# Side-chain choices in a minibinder for a hydrogenase maturation protease

The target is a hydrogenase maturation protease from Actinomycetes: MSAGVLVAGIGNIFLGDDGFGPEVARELAGAELPEGVWAGDYGTSGMHLAFDLLDGYATTVLVDAVSRGDPPGTLTLLRPTDIGGADKRETATLADAHGMQPDVVLDLVTLLGGDPGRVFVLGCEPAELEQRIGLSRVVKRAVPEAVRRVRELARAQQCGSESAGLGRGVVEGGDR

The starting design is a helical minibinder of 72 residues: SVREFVSEFFSLSDPEEKIDVFLRYIEEYRDLYKRNRGDPSMAGLIQEYDEGFLEMYNYLRDNGLLELIRRR

Computed backbone of the complex, before any changes:
């Protein structure tokens, strides 16, 4: 579907606020999404995200904990060209040395002949990245706003595209 | 199996043959994912596939061989 939007929650729920992306994805799974919008919790499985991106989406929204030096809980909407800095690598290193980072996932999609479409990153500044399940209070409070922003962004991408082909949304993890 | 793919990959000296093994591995893993989407009993096997992928991918990247894939 050329107008499809994939929302991908990324992160390790066992590392405190690195569970932000998965939490937002779970909240979206419990909500009604526009047709042609899919949301999934990809956790630390960059390969699964890459495989779903190979199916082709017009827009991909990654939801991730991203350290930028802002106050914890700060939400920032970014494009991949905005993220080429050390802050993203530093955050990814702290969060999960064993997982594939978003930049590697996107490179892999391109390497395998795919096109991830327009890519946005909704980042949340983490407060705590210790080995524990659960978001810090300040990051947890950002989740409802993150959900609203992702829904608005997904809707805008479908309207802005004005594609005739609206896909059928599946609320669960990139099942296509 | 993951062990067989990884063993074959590292036993080869020809970069193009290594890449052929890697791409077959990717296709097998993708098929596994699609067939077993959402099945928690497969988590251990999926983790093995992720580890095998990283091992071969890191080798290709560290030796400047990813470019050969792009040229195909």
């Amino acid at each position: 579907m050329s107008a499809g939007v994939l929302v991908a929650g990324i992160g390790n729920i066992f590392l405190g606020d690195d569970g932000f992306g998965p939490e937002v994805a779970r909240e979206l799974a419990g909500a009604e999404l526009p047709e042609g919008v899919w949301a999934g919790d990809y956790g630390t499985s960059g390969m699964h995200l890459a495989f779903d991106l190979l199916d082709g989406y017009a827009t991909t929204v990654l939801v991730d904990a991203v350290s930028r030096g802002d106050p914890p809980g700060t939400l920032t909407l970014l494009r991949p060209t905005d993220i080429g800095g050390a802050d993203k690598r530093e955050t990814a290193t702290l969060a999960d040395a064993h997982g594939m980072q978003p930049d590697v996932v996107l490179d892999l999609v391109t390497l395998l002949g795919g096109d991830p479409g327009r890519v946005f990153v909704l980042g949340c500044e983490p407060a705590e990245l210790e080995q524990r399940i659960g978001l810090s209070r300040v990051v947890k409070r950002a989740v409802p706003e993150a959900v609203r922003r992702v829904r608005e962004l997904a809707r805008a991408q479908q309207c802005g595209s004005e594609s005739a082909g609206l896909g059928r949304g599946v609320v669960e993890g990139g099942d296509r | 199996s993951v062990r067989e793919f990884v063993s074959e990959f590292f036993s080869l000296s020809d970069p193009e043959e290594k890449i052929d093994v890697f791409l077959r591995y990717i296709e097998e893993y993708r098929d596994l994912y699609k067939r077993n989407r959402g099945d928690p009993s497969m988590a251990g096997l999926i983790q093995e596939y992720d580890e095998g992928f990283l091992e071969m991918y890191n080798y290709l990247r560290d030796n400047g061989l990813l470019e050969l894939i792009r040229r195909r």

The site on the target is mostly helical. Met47, Phe51, Leu54, Val104, Leu108, Leu111 and Leu112 provide a nonpolar surface, accompanied by Tyr42, His48, His98 and the acidic Asp52, Asp55 and Asp107. Helix 2 of the binder lies across target Phe51 and presents basic side chains toward the neighboring aspartates. Helix 3 meets target Met47, His48 and Leu108, and helix 4 reaches target Leu111.

All structures and outcomes here are computed predictions for the interface, not measurements. Each variant is made from and compared with the current lead, initially the starting design, and substitutions always refer to the binder.

## 1. Tyr29Leu/Leu66Phe

Under Tyr29Leu/Leu66Phe, predicted affinity for the target goes down. In binder helix 2, Tyr29 lies against target Met47, His48 and Phe51 and hydrogen-bonds to the histidine; leucine reaches only Met47 and Phe51. In helix 4, the new Phe66 contacts target Asp107 instead of Leu111. The binder also shifts, and the salt bridges from its Arg30 and Lys34 to target Asp55 break. Either substitution could be responsible, and neither is kept.

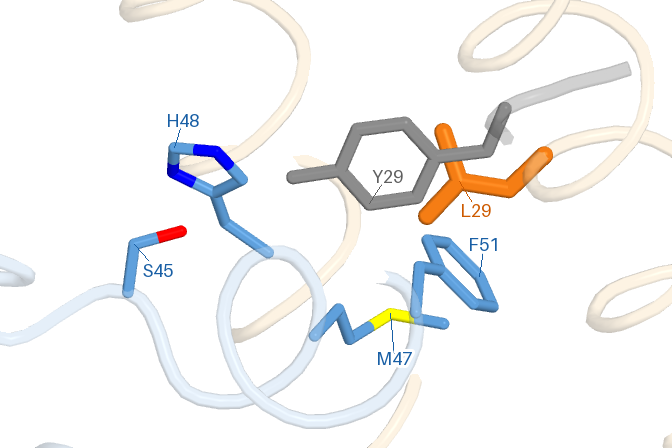
Tyr29Leu is shown with the old side chain in gray, the new one in orange, and target Ser45, Met47, His48 and Phe51 in blue. Dashes in these pictures mark polar contacts in a single prediction; some don't hold up in repeat predictions, and the text doesn't count them.

## 2. Arg30Pro

Our model suggests that Arg30Pro severely hinders recognition of the target. The helix 2 arginine rests on target Phe51 and Leu54 and forms a salt bridge with Asp55, whereas proline retains only Phe51. The binder moves, and its Tyr29 and Tyr33 lose their hydrogen bonds to the target. Proline lacks a backbone amide hydrogen, so it probably disturbs the helix as well as removing the charge. The lead is unchanged.

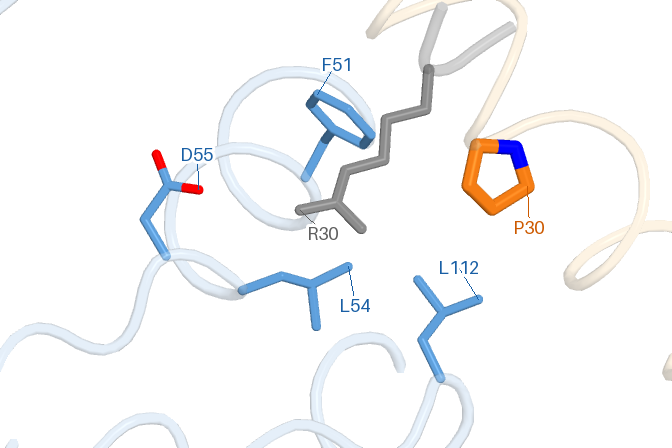
Arg30Pro is shown with target Phe51, Leu54, Asp55 and Leu112.

## 3. Ile69Gln

Variant Ile69Gln is predicted to be affinity-preserving. Glutamine maintains the helix 4 contact with target Leu111 and adds a hydrogen bond to its backbone, while binder Leu66 loses touch with that residue. Position 69 thus appears to accept a polar side chain, but a tie does not displace the current lead.

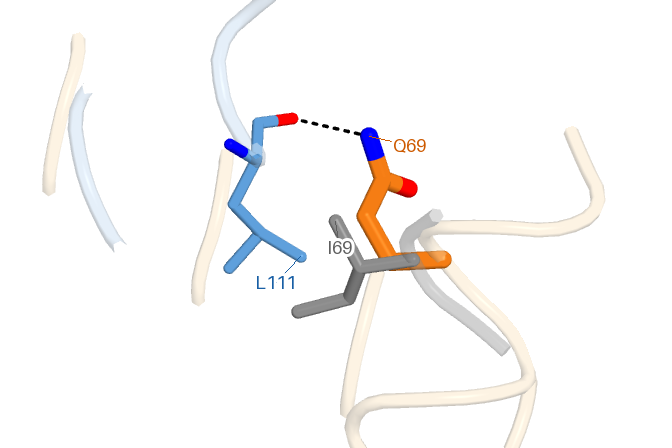
Ile69Gln is shown beside target Leu111, with the old binder superimposed on the new pose.

## 4. Ile46Val/Leu66Asn

When Ile46Val/Leu66Asn is introduced into the current lead, modelled binding holds steady. The smaller valine in helix 3 still reaches target His48, while asparagine in helix 4 only grazes target Leu111. Binder Tyr29 also loses its hydrogen bond to target His48, suggesting that neither this bond nor a leucine at position 66 is essential. The pair is not carried forward.

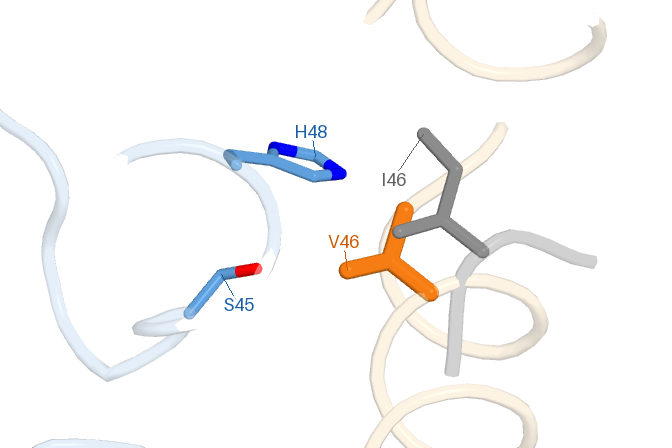
Ile46Val is shown with target Ser45 and His48.

## 5. Arg30Met/Lys34Tyr

Under Arg30Met/Lys34Tyr, computed affinity falls. Both original helix 2 residues form salt bridges with target Asp55. Methionine instead makes nonpolar contacts with target Phe51 and Leu112, and tyrosine hydrogen-bonds to the Phe51 backbone. These apparently fail to compensate for leaving the aspartate without its positive partners, and the variant is set aside.

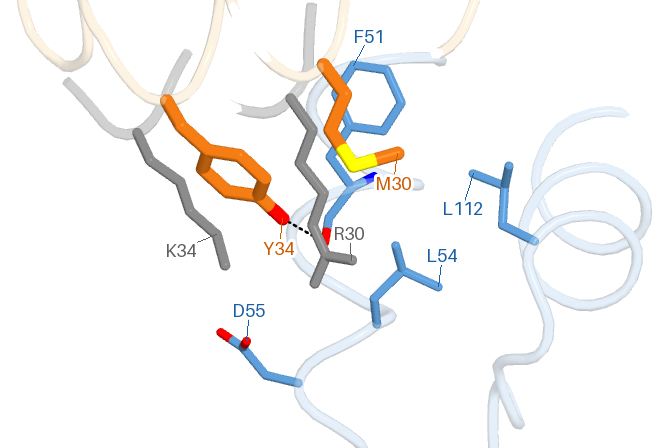
Arg30Met/Lys34Tyr is shown with target Phe51, Leu54, Asp55 and Leu112.

## 6. Tyr33Asp

Our model suggests that Tyr33Asp has little effect on recognition. The helix 2 tyrosine touches target His48, Phe51 and Asp52 and hydrogen-bonds to Asp52. Aspartate stays against Phe51 and bonds to His48, from which binder Tyr29 disengages. The salt bridge from binder Lys34 to target Asp55 also disappears, so it may be dispensable. The lead retains Tyr33.

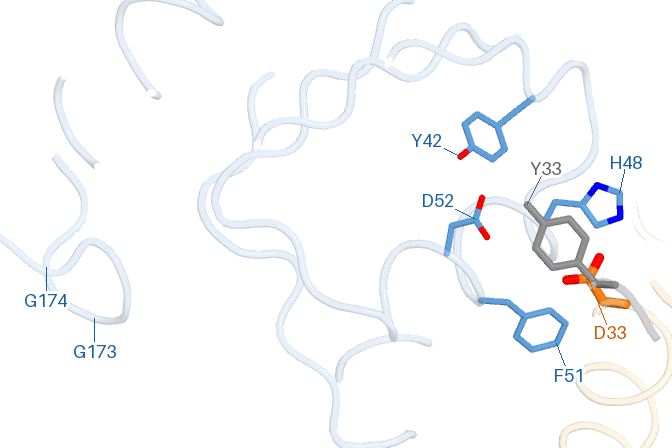
Tyr33Asp is shown with target residues including Tyr42, His48, Phe51 and Asp52.

## 7. Phe53Gln/Ile69Lys

Variant Phe53Gln/Ile69Lys is predicted to be affinity-lowering. In binder helix 3, Phe53 spans target Met47 and Leu108, but glutamine reaches only Met47. The new lysine in helix 4 still meets target Leu111, although binder Arg70 no longer does, and binder Ile46 parts from target His48. Removing an aromatic ring from a nonpolar surface is a plausible cause, but the lysine may contribute. Both substitutions are dropped.

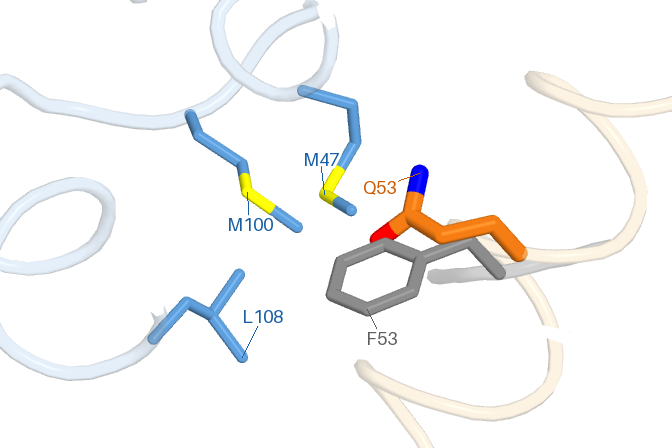
Phe53Gln is shown with target Met47, Met100 and Leu108.

## 8. Arg37Ile

When Arg37Ile is introduced, predicted binding stays about the same. The arginine, in the loop after helix 2, forms a salt bridge with target Asp52; isoleucine makes no lasting contact. This charge pair seems to add little, perhaps because water competes for it. The current lead stands.

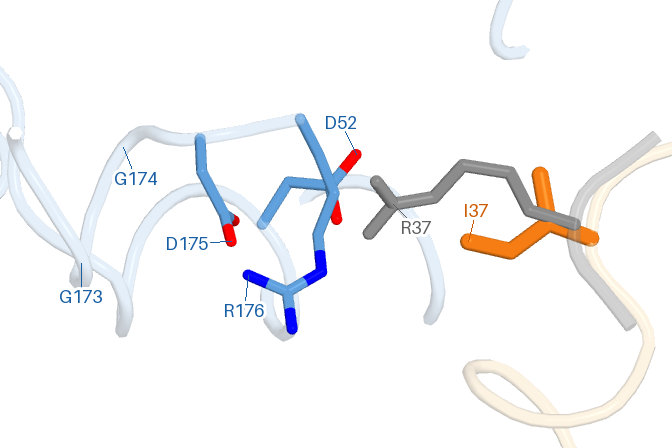
Arg37Ile is shown with target Asp52 and Gly173 through Arg176.

## 9. Arg37Lys

Under Arg37Lys, expected affinity holds steady. Lysine preserves the loop's positive charge and its bridge to target Asp52. Binder Lys34 again loses its bridge to target Asp55 without evident cost. The substitution is not adopted.

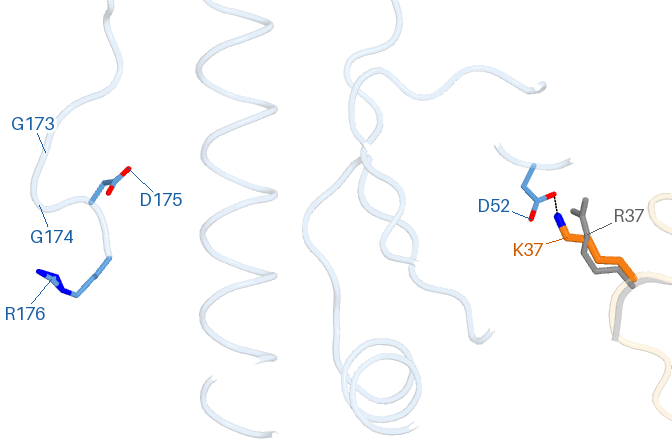
Arg37Lys is shown with target Asp52 and Gly173 through Arg176.

## 10. Tyr29Trp/Arg30Phe

Our model suggests that Tyr29Trp/Arg30Phe hinders recognition. Tryptophan covers the same target residues as tyrosine, without the hydrogen bond to His48. Phenylalanine keeps target Phe51 but gives up Leu54 and Asp55, and binder Lys34 releases that aspartate too. As in variants 1, 2 and 5, helix 2 loses its charge pairing with target Asp55, a likely shared cause. The lead is retained.

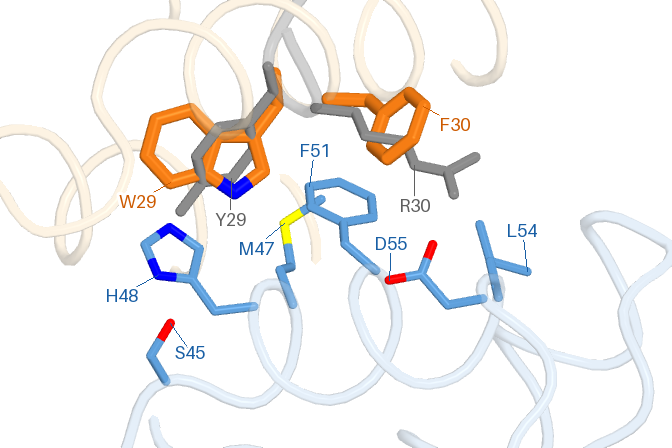
Tyr29Trp/Arg30Phe is shown with target residues including Met47, His48, Phe51, Leu54 and Asp55.

## 11. Phe53Tyr

Variant Phe53Tyr is modelled as affinity-preserving. Tyrosine spans target Met47 and Leu108 just as phenylalanine does, consistent with the ring being the useful feature at this helix 3 position. The hydroxyl brings no clear advantage, and the lead keeps Phe53.

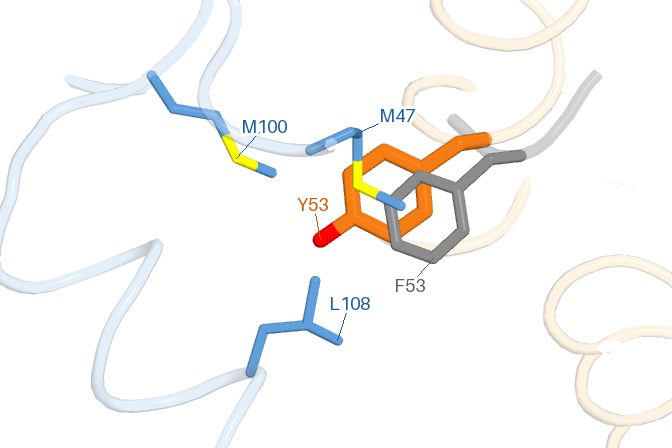
Phe53Tyr is shown with target Met47, Met100 and Leu108.

## 12. Leu54Trp

When Leu54Trp is introduced into the current lead, predicted binding improves. The binder's Leu54, in helix 3, has no consistent contact with the target. Tryptophan reaches target Met47, His98 and Leu108, and binder Tyr57 now settles against that leucine as well. The large indole probably buries surface that the shorter side chain leaves uncovered. This variant becomes the current lead.

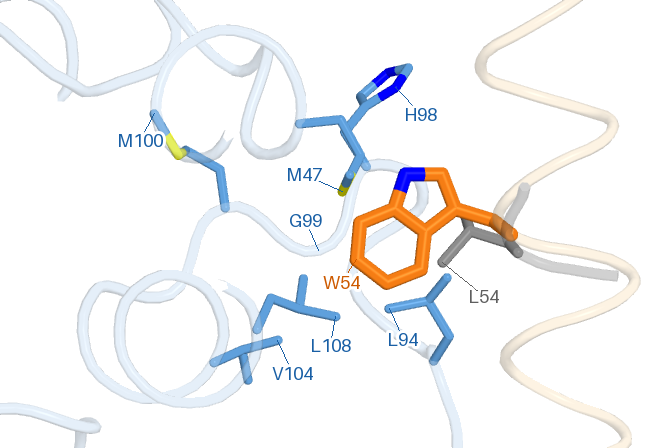
Leu54Trp is shown with target residues including Met47, His98, Val104 and Leu108.

## 13. Ile26Val/Asn58Asp

Under Ile26Val/Asn58Asp, computed affinity goes up. Valine in helix 2 touches target Phe51 and Leu112, as isoleucine does in the lead. In helix 3, aspartate replaces an unengaged asparagine and hydrogen-bonds to target His98, while binder Arg70 gains a salt bridge to target Asp107. A carboxylate is a good partner for histidine, and these polar contacts may explain the gain, although neither substitution is tested alone. Both join Trp54 in the new lead.

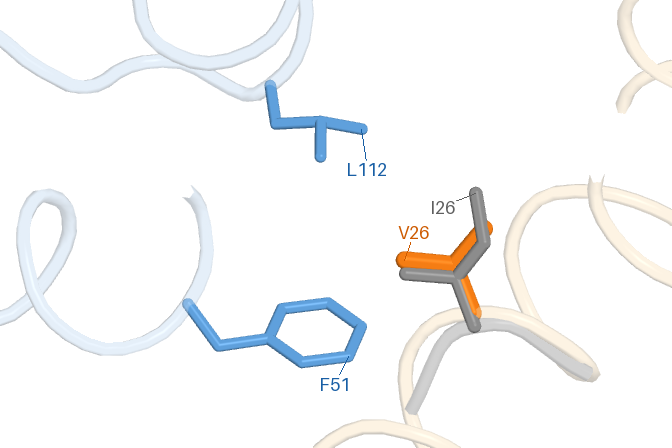
Ile26Val is shown with target Phe51 and Leu112.

## 14. Val26Met

Our model suggests that Val26Met weakens recognition. Methionine meets the same target residues as valine, Phe51 and Leu112, so the local contacts do not explain the decline. Farther away, binder Arg70 loses its bridge to target Asp107, possibly because the longer side chain alters the fit. Val26 stays in the lead.

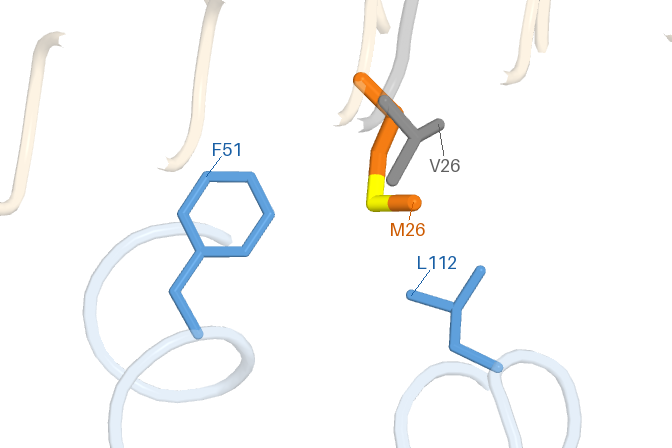
Val26Met is shown with target Phe51 and Leu112.

## 15. Asp50Ser/Trp54Phe

Variant Asp50Ser/Trp54Phe is predicted to be affinity-lowering. At position 50 in helix 3, aspartate and serine alike only brush target Met47. The lead's Trp54 contacts target Met47, His98, Val104 and Leu108, whereas phenylalanine reaches Met47 alone, and binder Tyr57 loses target Leu108. The smaller ring is the likelier cause, though a role for serine cannot be excluded. Neither change is kept.

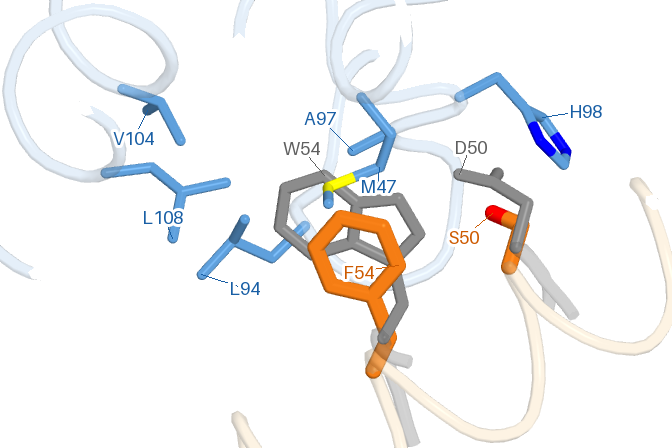
Asp50Ser/Trp54Phe is shown with target residues including Met47, His98, Val104 and Leu108.

## 16. Asp50Tyr

When Asp50Tyr is introduced, modelled binding declines. Tyrosine turns a marginal contact with target Met47 into a firm one and hydrogen-bonds to the backbone of target His98. These contacts do not account for the result, a reminder that added interactions need not make a better interface. The lead keeps Asp50.

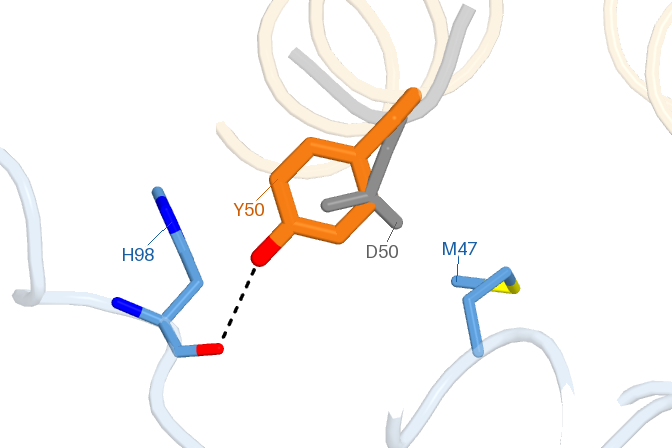
Asp50Tyr is shown with target Met47 and His98.

## 17. Tyr33Leu/Ile69Gly

Under Tyr33Leu/Ile69Gly, predicted affinity drops sharply. Leucine in helix 2 keeps target His48 and Phe51 and adds Met47, but loses the hydrogen bond to Asp52. Glycine in helix 4 scarcely reaches target Leu111. Elsewhere, binder Trp54 separates from target Met47 and Leu108, and binder Lys34 from target Asp55. Positions 33 and 69 each tolerate a polar replacement in the starting design, so one inference is that glycine, a poor helix former, loosens the binder. The two effects cannot be separated, and the variant is discarded.

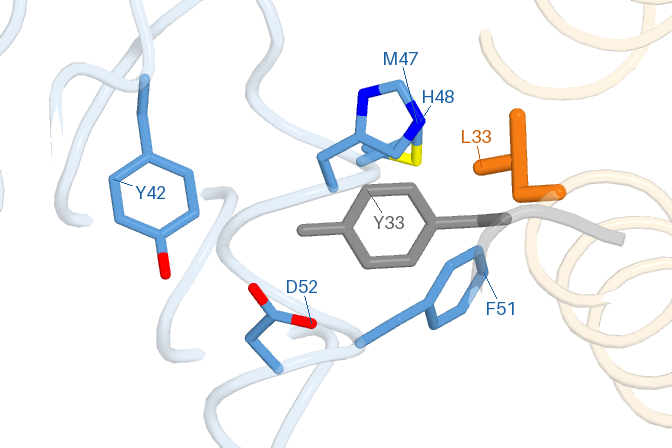
Tyr33Leu is shown with target Tyr42, Met47, His48, Phe51 and Asp52.

## 18. Arg37Lys

Our model suggests that Arg37Lys, now made in the current lead, does not appreciably affect recognition. As in variant 9, lysine takes over the loop's salt bridge to target Asp52, and the lead is unchanged.

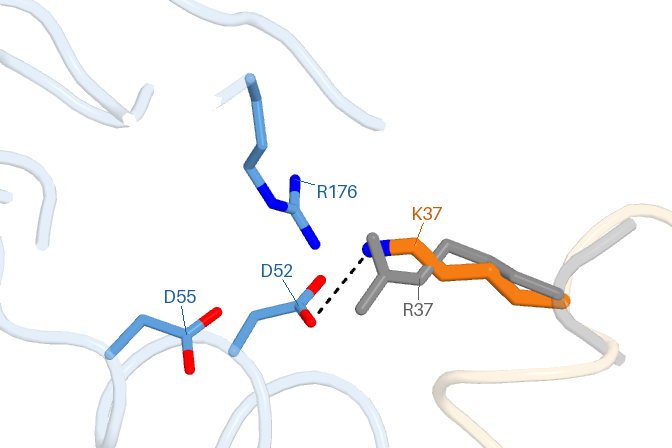
Arg37Lys is shown with target Asp52, Asp55 and Arg176.

## The resulting design

The best design is variant 13, which carries Ile26Val/Leu54Trp/Asn58Asp and is predicted to bind far better than the starting design.

Its sequence is: SVREFVSEFFSLSDPEEKIDVFLRYVEEYRDLYKRNRGDPSMAGLIQEYDEGFWEMYDYLRDNGLLELIRRR

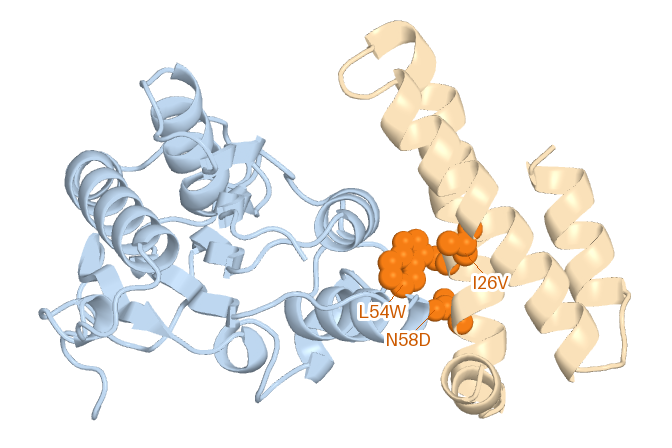
The final complex is shown with the target in pale blue, the binder in pale orange and the side chains of Ile26Val/Leu54Trp/Asn58Asp as orange spheres.

## What this target asks of a binder

The predictions favor broad aromatic coverage from helix 3: phenylalanine or tyrosine at position 53 over target Met47 and Leu108, and tryptophan at 54 extending to target His98 and Val104. They also favor the combination of a compact valine at 26, against target Phe51 and Leu112, with aspartate at 58, facing target His98.

On helix 2, the favored arrangement keeps Arg30 paired with target Asp55 and flanked by binder Tyr29 and Tyr33, although aspartate is tolerated at 33. The salt bridges from binder positions 34 and 37 appear less important. On helix 4, isoleucine or glutamine at 69 can cover target Leu111, and binder Arg70 can pair with target Asp107.

The predictions argue against proline at 30, methionine at 26 and tyrosine at 50. With less certainty, because the evidence comes from paired substitutions, they also disfavor other uncharged residues at 30, loss of the ring at 53, a smaller ring at 54 and glycine at 69.